Target: DUF2267 domain-containing protein from Rhizobiaceae.

Target sequence: MSDLVTRVTENVGIAPAQAEKAIGMMLGFLQREAADGPVARMIEATPGAAELVARFNGEGKSGGLLGKIVGAFGGGVMALGQQLMSEGLSMGEITALAKEVIAYGKEHAGEDTVNEVIDSVPGLRQFV

Starting antibody Fv, numbered sequentially along each chain: VH: QVQLVQSGAEVKKPGASVKVSCKAFGYTFTSHYIHWVRQAPGQGLEWVGWIYPLNGNTRYAQKFQGRVTMTRDTSISTAYMELSRLRSDDTAVYYCARQDGNTFIIDLAYWGQGTMVTVSS VL: DIQMTQSPSSVSASVGDRVTIACQASQSVERLLNWYQQRPGKAPQLLIYKASTLQSGVPSRFSGSGSGTDFTLTINSLQPEDFATYYCQQMHKFPLTFGGGTKLEIK

Predicted structure:
């Protein structure tokens, strides 16, 4: 279990399996919606991030149930929130998750890179 | 416009079950959460749970876990709440309410008219 | 569970008055707080979401404020249709919880 998953599990107060899925969903959302360069740098620099993205954001044709759910919601911060709530997270937990992932990303990829990610996604700033 | 129409009043004995329906009109049924909220006579509002009609996922308040089942039939845009092993303190008006899908919040913007469920011996 | 406490439990007021209703959460709910109005025999109606944003169609005499644990609903220049019961509701954690209600009665 990666350090990021441990921090989310403990600080947000959700189950480890739920934390892995939620992190993967959020990072995949960023990969689809944020500016390509900053997001790629953030994911590459953050331990465990790429693995979680791959596990929970597989190809649409072969991505199974999770891939269908993510694809059906499409883009936008509202769609991410609806998807995460569908996985059992409350709005407070979703906000805390976003803050933990952002904080962890800043520690490993730097504040400038992560701020570029946040600023490139409409409505994300209100999450964090 | 957006409307939620619920099934009619029910009178039940203790130990029985009740299934309340909530038919949705005027929007894409699968794209919005449906919450169930009850109100005992002269009392406040109590959240029972939600269902997400797109995938059928649910969440229930702990006190109803094991007694409540929420389902939906997307072909007729209808959500259901079934409550089993009824007790007299389950007597309440049961509301379905639609969560607004336009914001990242849980705001119950549209409500059904309510279904009175009376549990008496 | 997050306990929501409303005060007062009831208030008497006249048409034209200004009324303030308080809602207190047992722990921080940030700004994730809604207000509902319920007229006798009717379903609740959303008035305010995210502490201070008016729902579409709600008159501007209604306003909300607060964050964290302490919130208020203010009704300026009461109208006859405003005599109802008001509930706050937090959406920070499940289960969603409501305040006990504040009944606004004609004086």
């Amino acid at each position: 279990m990666s350090d990021l998953v441990t921090r989310v599990t403990e600080n947000v107060g959700i189950a480890p399996a739920q934390a892995e899925k939620a992190i993967g969903m959020m990072l995949g959302f960023l990969q689809r919606e944020a500016a390509d360069g900053p997001v790629a740098r953030m994911i590459e620099a953050t331990p465990g991030a790429a693995e979680l993205v791959a596990r929970f954001n597989g190809e649409g044709k072969s991505g199974g149930l999770l891939g269908k759910i993510v694809g059906a919601f499409g883009g936008g911060v509202m769609a991410l929130g609806q998807q995460l709530m569908s996985e059992g997270l409350s709005m407070g937990e979703i906000t805390a998750l976003a803050k933990e992932v952002i904080a962890y990303g800043k520690e490993h990829a730097g504040e400038d890179t992560v701020n570029e990610v946040i600023d490139s996604v409409p409505g994300l700033r209100q999450f964090v | 416009q957006v409307q939620l129409v619920q099934s009619g009043a029910e009178v039940k004995k203790p130990g029985a079950s009740v299934k309340v329906s909530c038919k949705a009109f005027g929007y894409t049924f699968t794209s919005h959460y449906i919450h169930w909220v009850r109100q005992a006579p002269g009392q406040g509002l109590e959240w029972v749970g939600w269902i997400y009609p797109l995938n059928g996922n649910t969440r229930y308040a702990q006190k109803f876990q094991g007694r409540v089942t929420m389902t939906r039939d997307t072909s007729i845009s209808t959500a259901y709440m079934e409550l089993s092993r009824l007790r007299s303190d389950d007597t309440a008006v049961y509301y379905c309410a639609r969560q607004d899908g336009n914001t990242f919040i849980i705001d119950l913007a549209y409500w059904g008219q309510g279904t009175m469920v009376t549990v008496s011996s | 569970d997050i306990q929501m406490t409303q005060s007062p439990s009831s208030v008497s007021a006249s048409v034209g008055d200004r009324v303030t209703i308080a809602c207190q959460a047992s722990q921080s709910v940030e700004r994730l707080l809604n207000w509902y109005q319920q007229r006798p025999g009717k379903a609740p109606q959303l008035l305010i979401y995210k502490a201070s944003t008016l729902q579409s169609g709600v008159p501007s005499r209604f306003s909300g404020s607060g964050s964290g644990t302490d919130f208020t609903l203010t009704i300026n220049s009461l109208q006859p249709e405003d005599f109802a019961t008001y509930y706050c509701q937090q959406m920070h954690k499940f289960p969603l919880t409501f305040g006990g209600g504040t009944k606004l009665e004609i004086k």

All structures and outcomes here were computed rather than measured, so every effect on binding is a prediction.

With heavy-chain Tyr33 to Thr and Trp50 to Ile, the modelled complex seemed more loosely bound than the start. Both original rings had rested on target Met85 and Ser86, and Tyr33 had also hydrogen-bonded to the backbone of target Gln82 and Ser86. The mutant could not be placed reliably. The smaller side chains probably covered this patch poorly, and the start remained the working design.

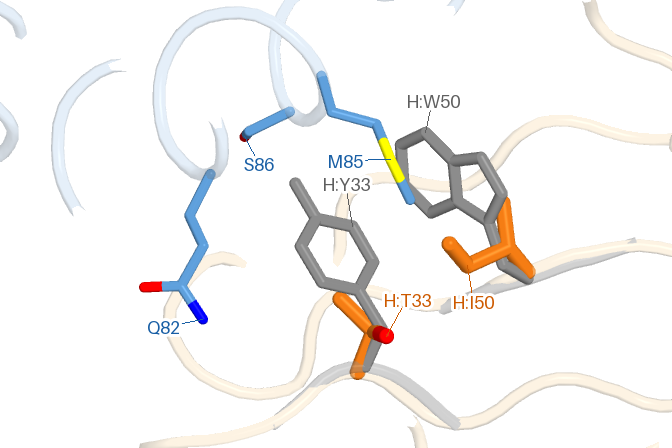
Heavy-chain Tyr33 to Thr and Trp50 to Ile, laid onto the earlier pose, with old side chains gray, new ones orange, and target Gln82, Met85 and Ser86 blue. Each close-up shows one of several predicted models, with close polar atoms joined by dashes; the text counts only contacts that most of the models share.

Following heavy-chain Tyr52 to Asn and light-chain Leu32 to Ser, the complex was predicted to be less stable. Tyr52 had lain against target Ser86 and Leu32 against target Met91, and no dependable pose emerged without them. Both edits traded packing surface for a small polar group, so either could have been responsible. Neither was kept.

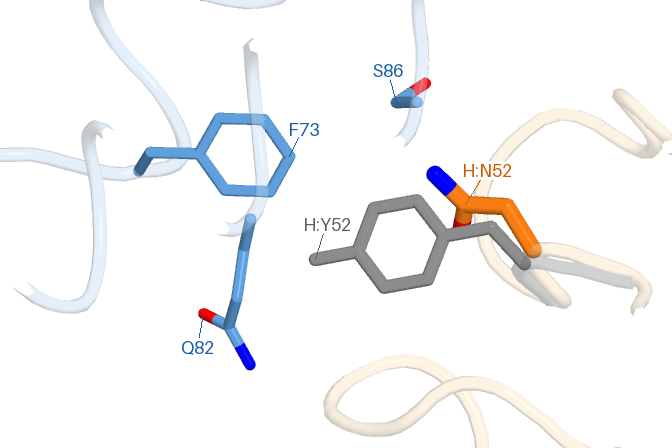
Heavy-chain Tyr52 to Asn, laid onto the earlier pose beside target Phe73, Gln82 and Ser86.

Heavy-chain Tyr33 to Phe on the binder: predicted binding went up against the working design. Removing the hydroxyl cost this CDR-H1 residue its hydrogen bonds, but the ring still covered target Gln82, Met85 and Ser86, and the backbone of heavy-chain Ser31 gained a hydrogen bond to Gln82. The ring appeared to be the useful part, while the hydroxyl may not have repaid the cost of leaving water. This mutant became the working design.

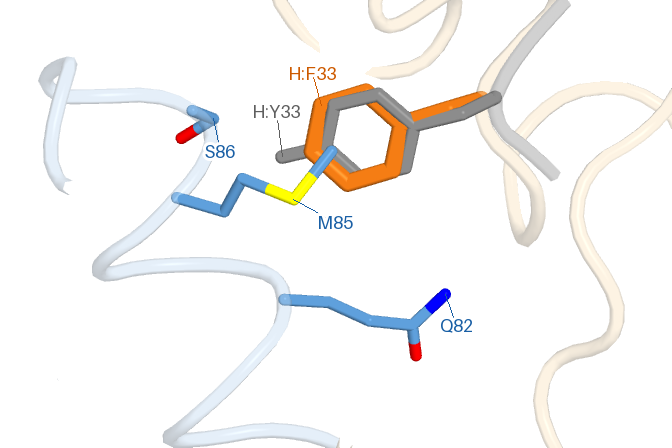
Heavy-chain Tyr33 to Phe, with target Gln82, Met85 and Ser86.

My read on heavy-chain Tyr52 to Asn and Arg59 to Gln with light-chain His92 to Tyr: probably no real difference in predicted affinity. Asn52 hydrogen-bonded to target Ser86 where the ring had packed, and Gln59 leaned on target Gly88 where Arg had bonded to its backbone. Tyr92 preserved the main-chain hydrogen bonds to target Ser90 and Gly92. The pose shifted, with light-chain Phe94 leaving target Met85 and reaching Gly88. Gains and losses may have cancelled, and the edits were set aside.

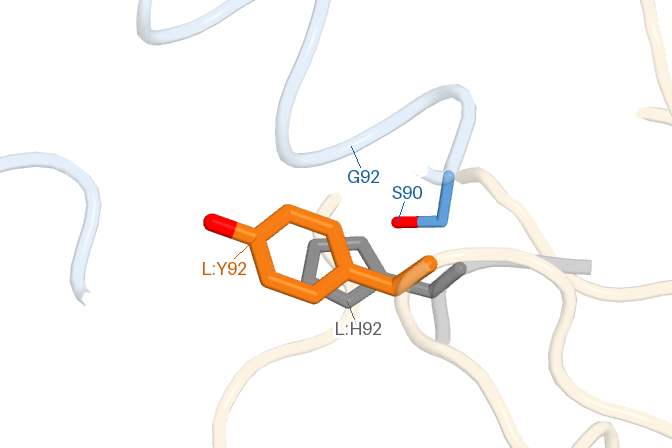
Light-chain His92 to Tyr, with target Ser90 and Gly92.

The mutant with heavy-chain Asn55 to Tyr and Phe104 to Tyr, modelled against the target, showed a large loss in affinity. Asn55 had hydrogen-bonded to target Ser86, while Phe104 in CDR-H3 had sat among target Val77, Gly81, Met91 and Phe127. The new pose was uncertain. A hydroxyl in that nonpolar pocket could have been costly, as could a bulky ring in place of Asn55. The pair was dropped with its effects unseparated.

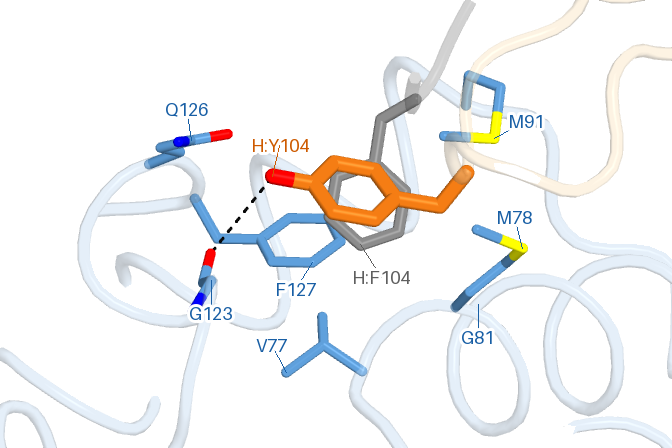
Heavy-chain Phe104 to Tyr, with target residues including Val77, Met78, Gly81, Met91 and Phe127.

Swapping heavy-chain Thr103 to Asn left a binder predicted to bind much like the working design. This CDR-H3 threonine had only grazed target Met78, and Asn found no lasting contact, so there seemed to be little at stake. Thr103 stayed.

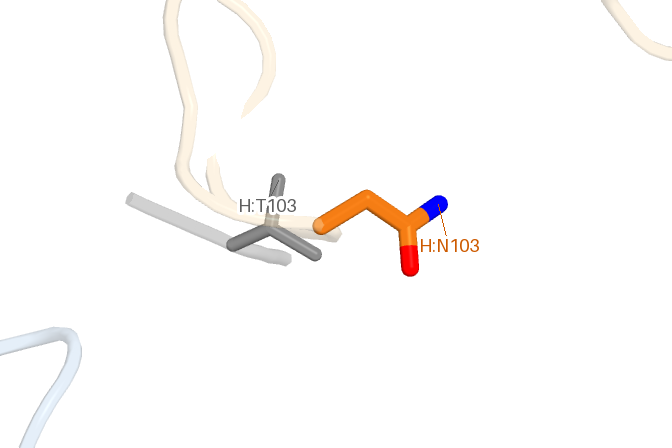
Heavy-chain Thr103 to Asn, with no target residue near enough to be drawn.

With heavy-chain Trp50 to Ser, the modelled complex seemed far more loosely bound. The CDR-H2 indole had spanned target Met85 and Ser86, and the mutant had no well-defined placement. As a lone edit, this supported what the earlier Ile mutant had only suggested: the position probably needed a broad hydrophobic face. Trp50 was retained.

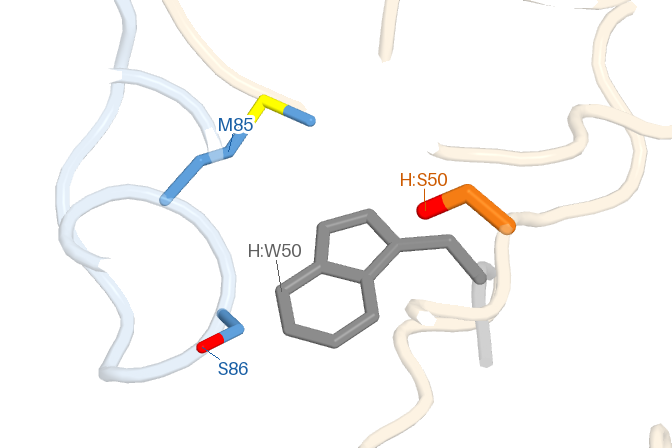
Heavy-chain Trp50 to Ser, with target Met85 and Ser86.

Following heavy-chain Phe33 to His, the computed complex was far less stable. Phe had packed against target Gln82, Met85 and Ser86, whereas His gave no trustworthy pose and was not kept. His is aromatic too, but smaller and more polar. Together with the advantage of Phe over Tyr, this suggested that the site favored a nonpolar ring over added hydrogen-bonding capacity.

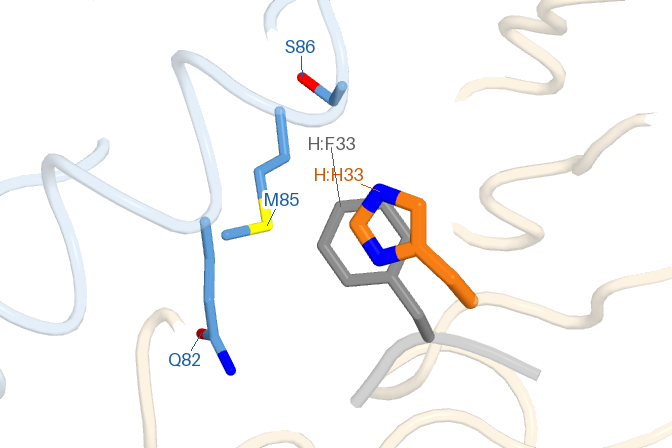
Heavy-chain Phe33 to His, with target Gln82, Met85 and Ser86.

Heavy-chain Ser31 to Phe, with light-chain Leu32 to Tyr and Met91 to Asn: predicted binding rose relative to the working design. Phe31 gave up the backbone hydrogen bond to target Gln82 but reached a helical patch of target Lys68, Ala72 and Phe73, and heavy-chain Leu54 gained contact with target Ile69. In CDR-L1, Tyr32 stayed against target Met91 and added a hydrogen bond to target Thr95. Light-chain residue 91 only brushed target Met91 before and after. Wider hydrophobic coverage and the new polar contact were both plausible contributors, and all three edits entered the working design.

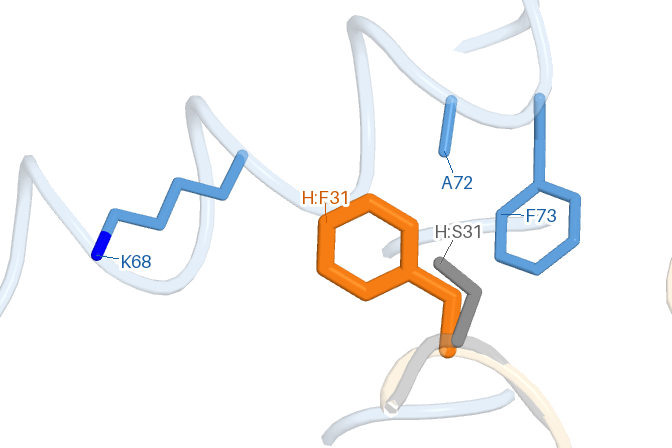
Heavy-chain Ser31 to Phe, with the old binder laid onto the new pose beside target Lys68, Ala72 and Phe73.

My read on heavy-chain Tyr52 to Asn alone: probably a large loss in predicted affinity. Without the ring against target Ser86, the binder could not be positioned with confidence. The same edit had been tolerated alongside heavy-chain Gln59 and light-chain Tyr92, in an earlier design and a shifted pose. Its effect therefore seemed to depend on its surroundings, and Tyr52 stayed.

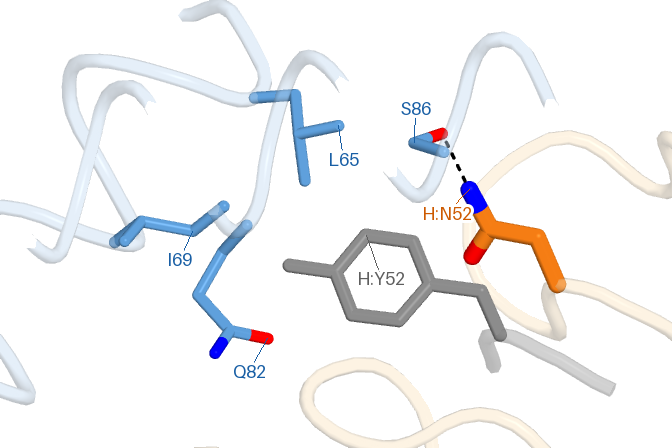
Heavy-chain Tyr52 to Asn, with target Leu65, Ile69, Gln82 and Ser86.

The heavy-chain Gly101 to Tyr mutant, modelled against the target, showed essentially no change in affinity. Gly had skimmed target Phe73 and Met78, while the new CDR-H3 ring packed against both and against Gln82. Light-chain Phe94 also picked up target Leu89. The contacts did not explain the flat result, and the edit was not carried forward.

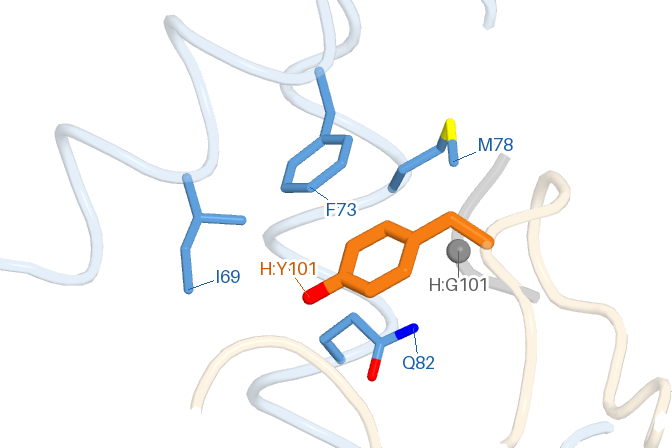
Heavy-chain Gly101 to Tyr, with target Ile69, Phe73, Met78 and Gln82.

Swapping heavy-chain Phe31 to Asp and light-chain Tyr32 to Leu gave a binder expected to be weaker. Asp31 still met target Phe73 but no longer Lys68 or Ala72, and it formed no salt bridge with that lysine. Leu32 held on to target Met91 without the hydrogen bond to Thr95. Either loss could have mattered, and both edits were discarded.

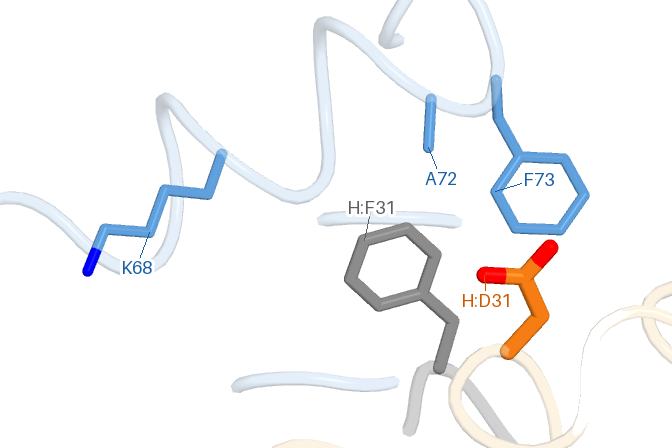
Heavy-chain Phe31 to Asp, with target Lys68, Ala72 and Phe73.

With heavy-chain Phe31 to Lys and His32 to Tyr, the modelled complex seemed much more loosely bound. Lys31 recovered the backbone hydrogen bond to target Gln82 but abandoned Lys68, Ala72 and Phe73. His32 had made glancing contact with target Phe73, and its replacement had no consistent partner. Heavy-chain Asn55 lost its bond to target Ser86, although light-chain Phe94 gained target Leu89. Lost packing, perhaps with repulsion from target Lys68, was a plausible cause. The working design stood.

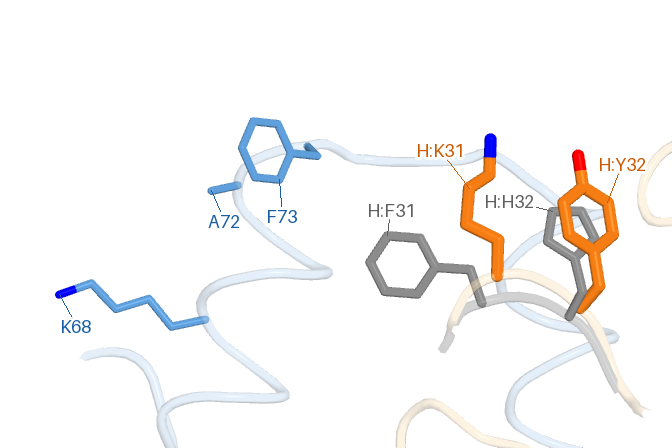
Heavy-chain Phe31 to Lys and His32 to Tyr, with target Lys68, Ala72 and Phe73.

Following heavy-chain Ile106 to Pro and light-chain His92 to Phe, the complex was predicted to be more stable. Pro106 kept target Met85 but released target Met91, which heavy-chain Ile105 took up, and heavy-chain Phe104 exchanged target Val77 for Gln82. In CDR-L3, Phe92 retained the main-chain hydrogen bonds to target Ser90 and Gly92 and also bonded to the backbone of target Met91. Light-chain Tyr32 lost its bond to target Thr95. Proline may have stiffened CDR-H3 in a useful shape, or Phe may have seated CDR-L3 more closely. Both edits were kept.

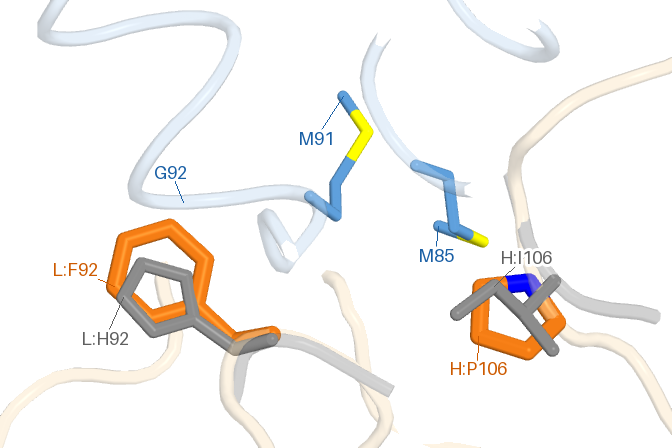
Light-chain His92 to Phe and heavy-chain Ile106 to Pro, with target Met85, Met91 and Gly92.

Heavy-chain Tyr52 to Phe and Asn102 to Asp on the binder: predicted binding was flat against the working design. Phe52 stayed on target Ser86 and added Ile69, while Asp102 lost the packing of Asn against target Phe73 and only skirted Met78. The hydroxyl at position 52 looked dispensable, though opposing effects could have masked each other. Neither edit was adopted.

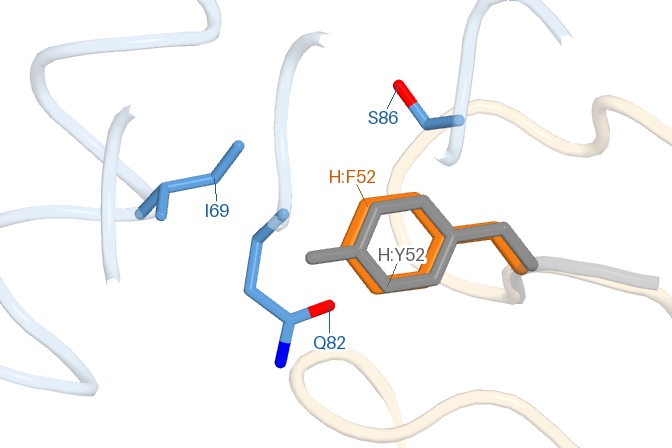
Heavy-chain Tyr52 to Phe, with target Ile69, Gln82 and Ser86.

The best design overall carried heavy-chain Ser31 to Phe, Tyr33 to Phe and Ile106 to Pro, with light-chain Leu32 to Tyr, Met91 to Asn and His92 to Phe. It ranked far above the start in predicted binding, with a confidently modelled interface.

Its sequence: VH: QVQLVQSGAEVKKPGASVKVSCKAFGYTFTFHFIHWVRQAPGQGLEWVGWIYPLNGNTRYAQKFQGRVTMTRDTSISTAYMELSRLRSDDTAVYYCARQDGNTFIPDLAYWGQGTMVTVSS VL: DIQMTQSPSSVSASVGDRVTIACQASQSVERYLNWYQQRPGKAPQLLIYKASTLQSGVPSRFSGSGSGTDFTLTINSLQPEDFATYYCQQNFKFPLTFGGGTKLEIK

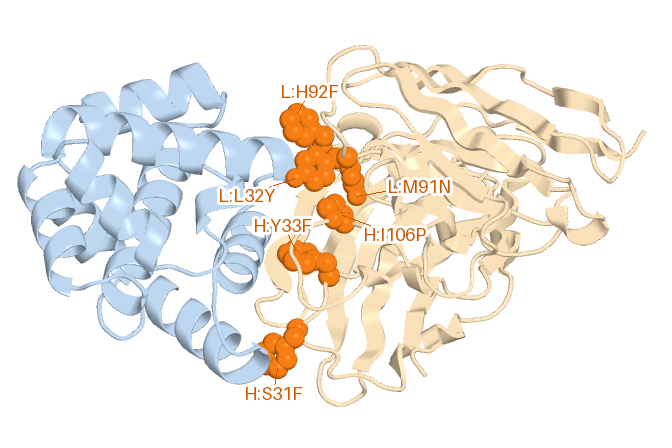
The whole final complex, with the target pale blue, the binder pale orange and side chains that differ from the start as orange spheres.

The predictions favored broad, largely nonpolar rings over the target helix bearing Gln82, Met85 and Ser86. Single edits gave the clearest support to heavy-chain Phe33, Trp50 and an aromatic residue at 52. Beside them, heavy-chain Asn55, Asn57 and Arg59 supplied hydrogen bonds to target Ser86 and Gly88.

Support for the other positions came from combined edits. These favored heavy-chain Phe31 on target Ala72 and Phe73, heavy-chain Phe104 among target Met78, Met91, Ile94 and Phe127, and heavy-chain Pro106 on target Met85. They also favored light-chain Tyr32 against target Met91 and light-chain Phe92, whose backbone bonded along target Ser90 to Gly92. The unedited light-chain Phe94 covered target Met85, Leu89 and Ser90.

The predictions argued against small or polar replacements for the central rings and, less directly, against a charge at heavy-chain 31 or paired tyrosines at heavy-chain 55 and 104. Extra contact was not enough in itself: a ring at heavy-chain 101 brought no predicted gain, whereas removing a hydrogen-bonding hydroxyl at heavy-chain 33 did.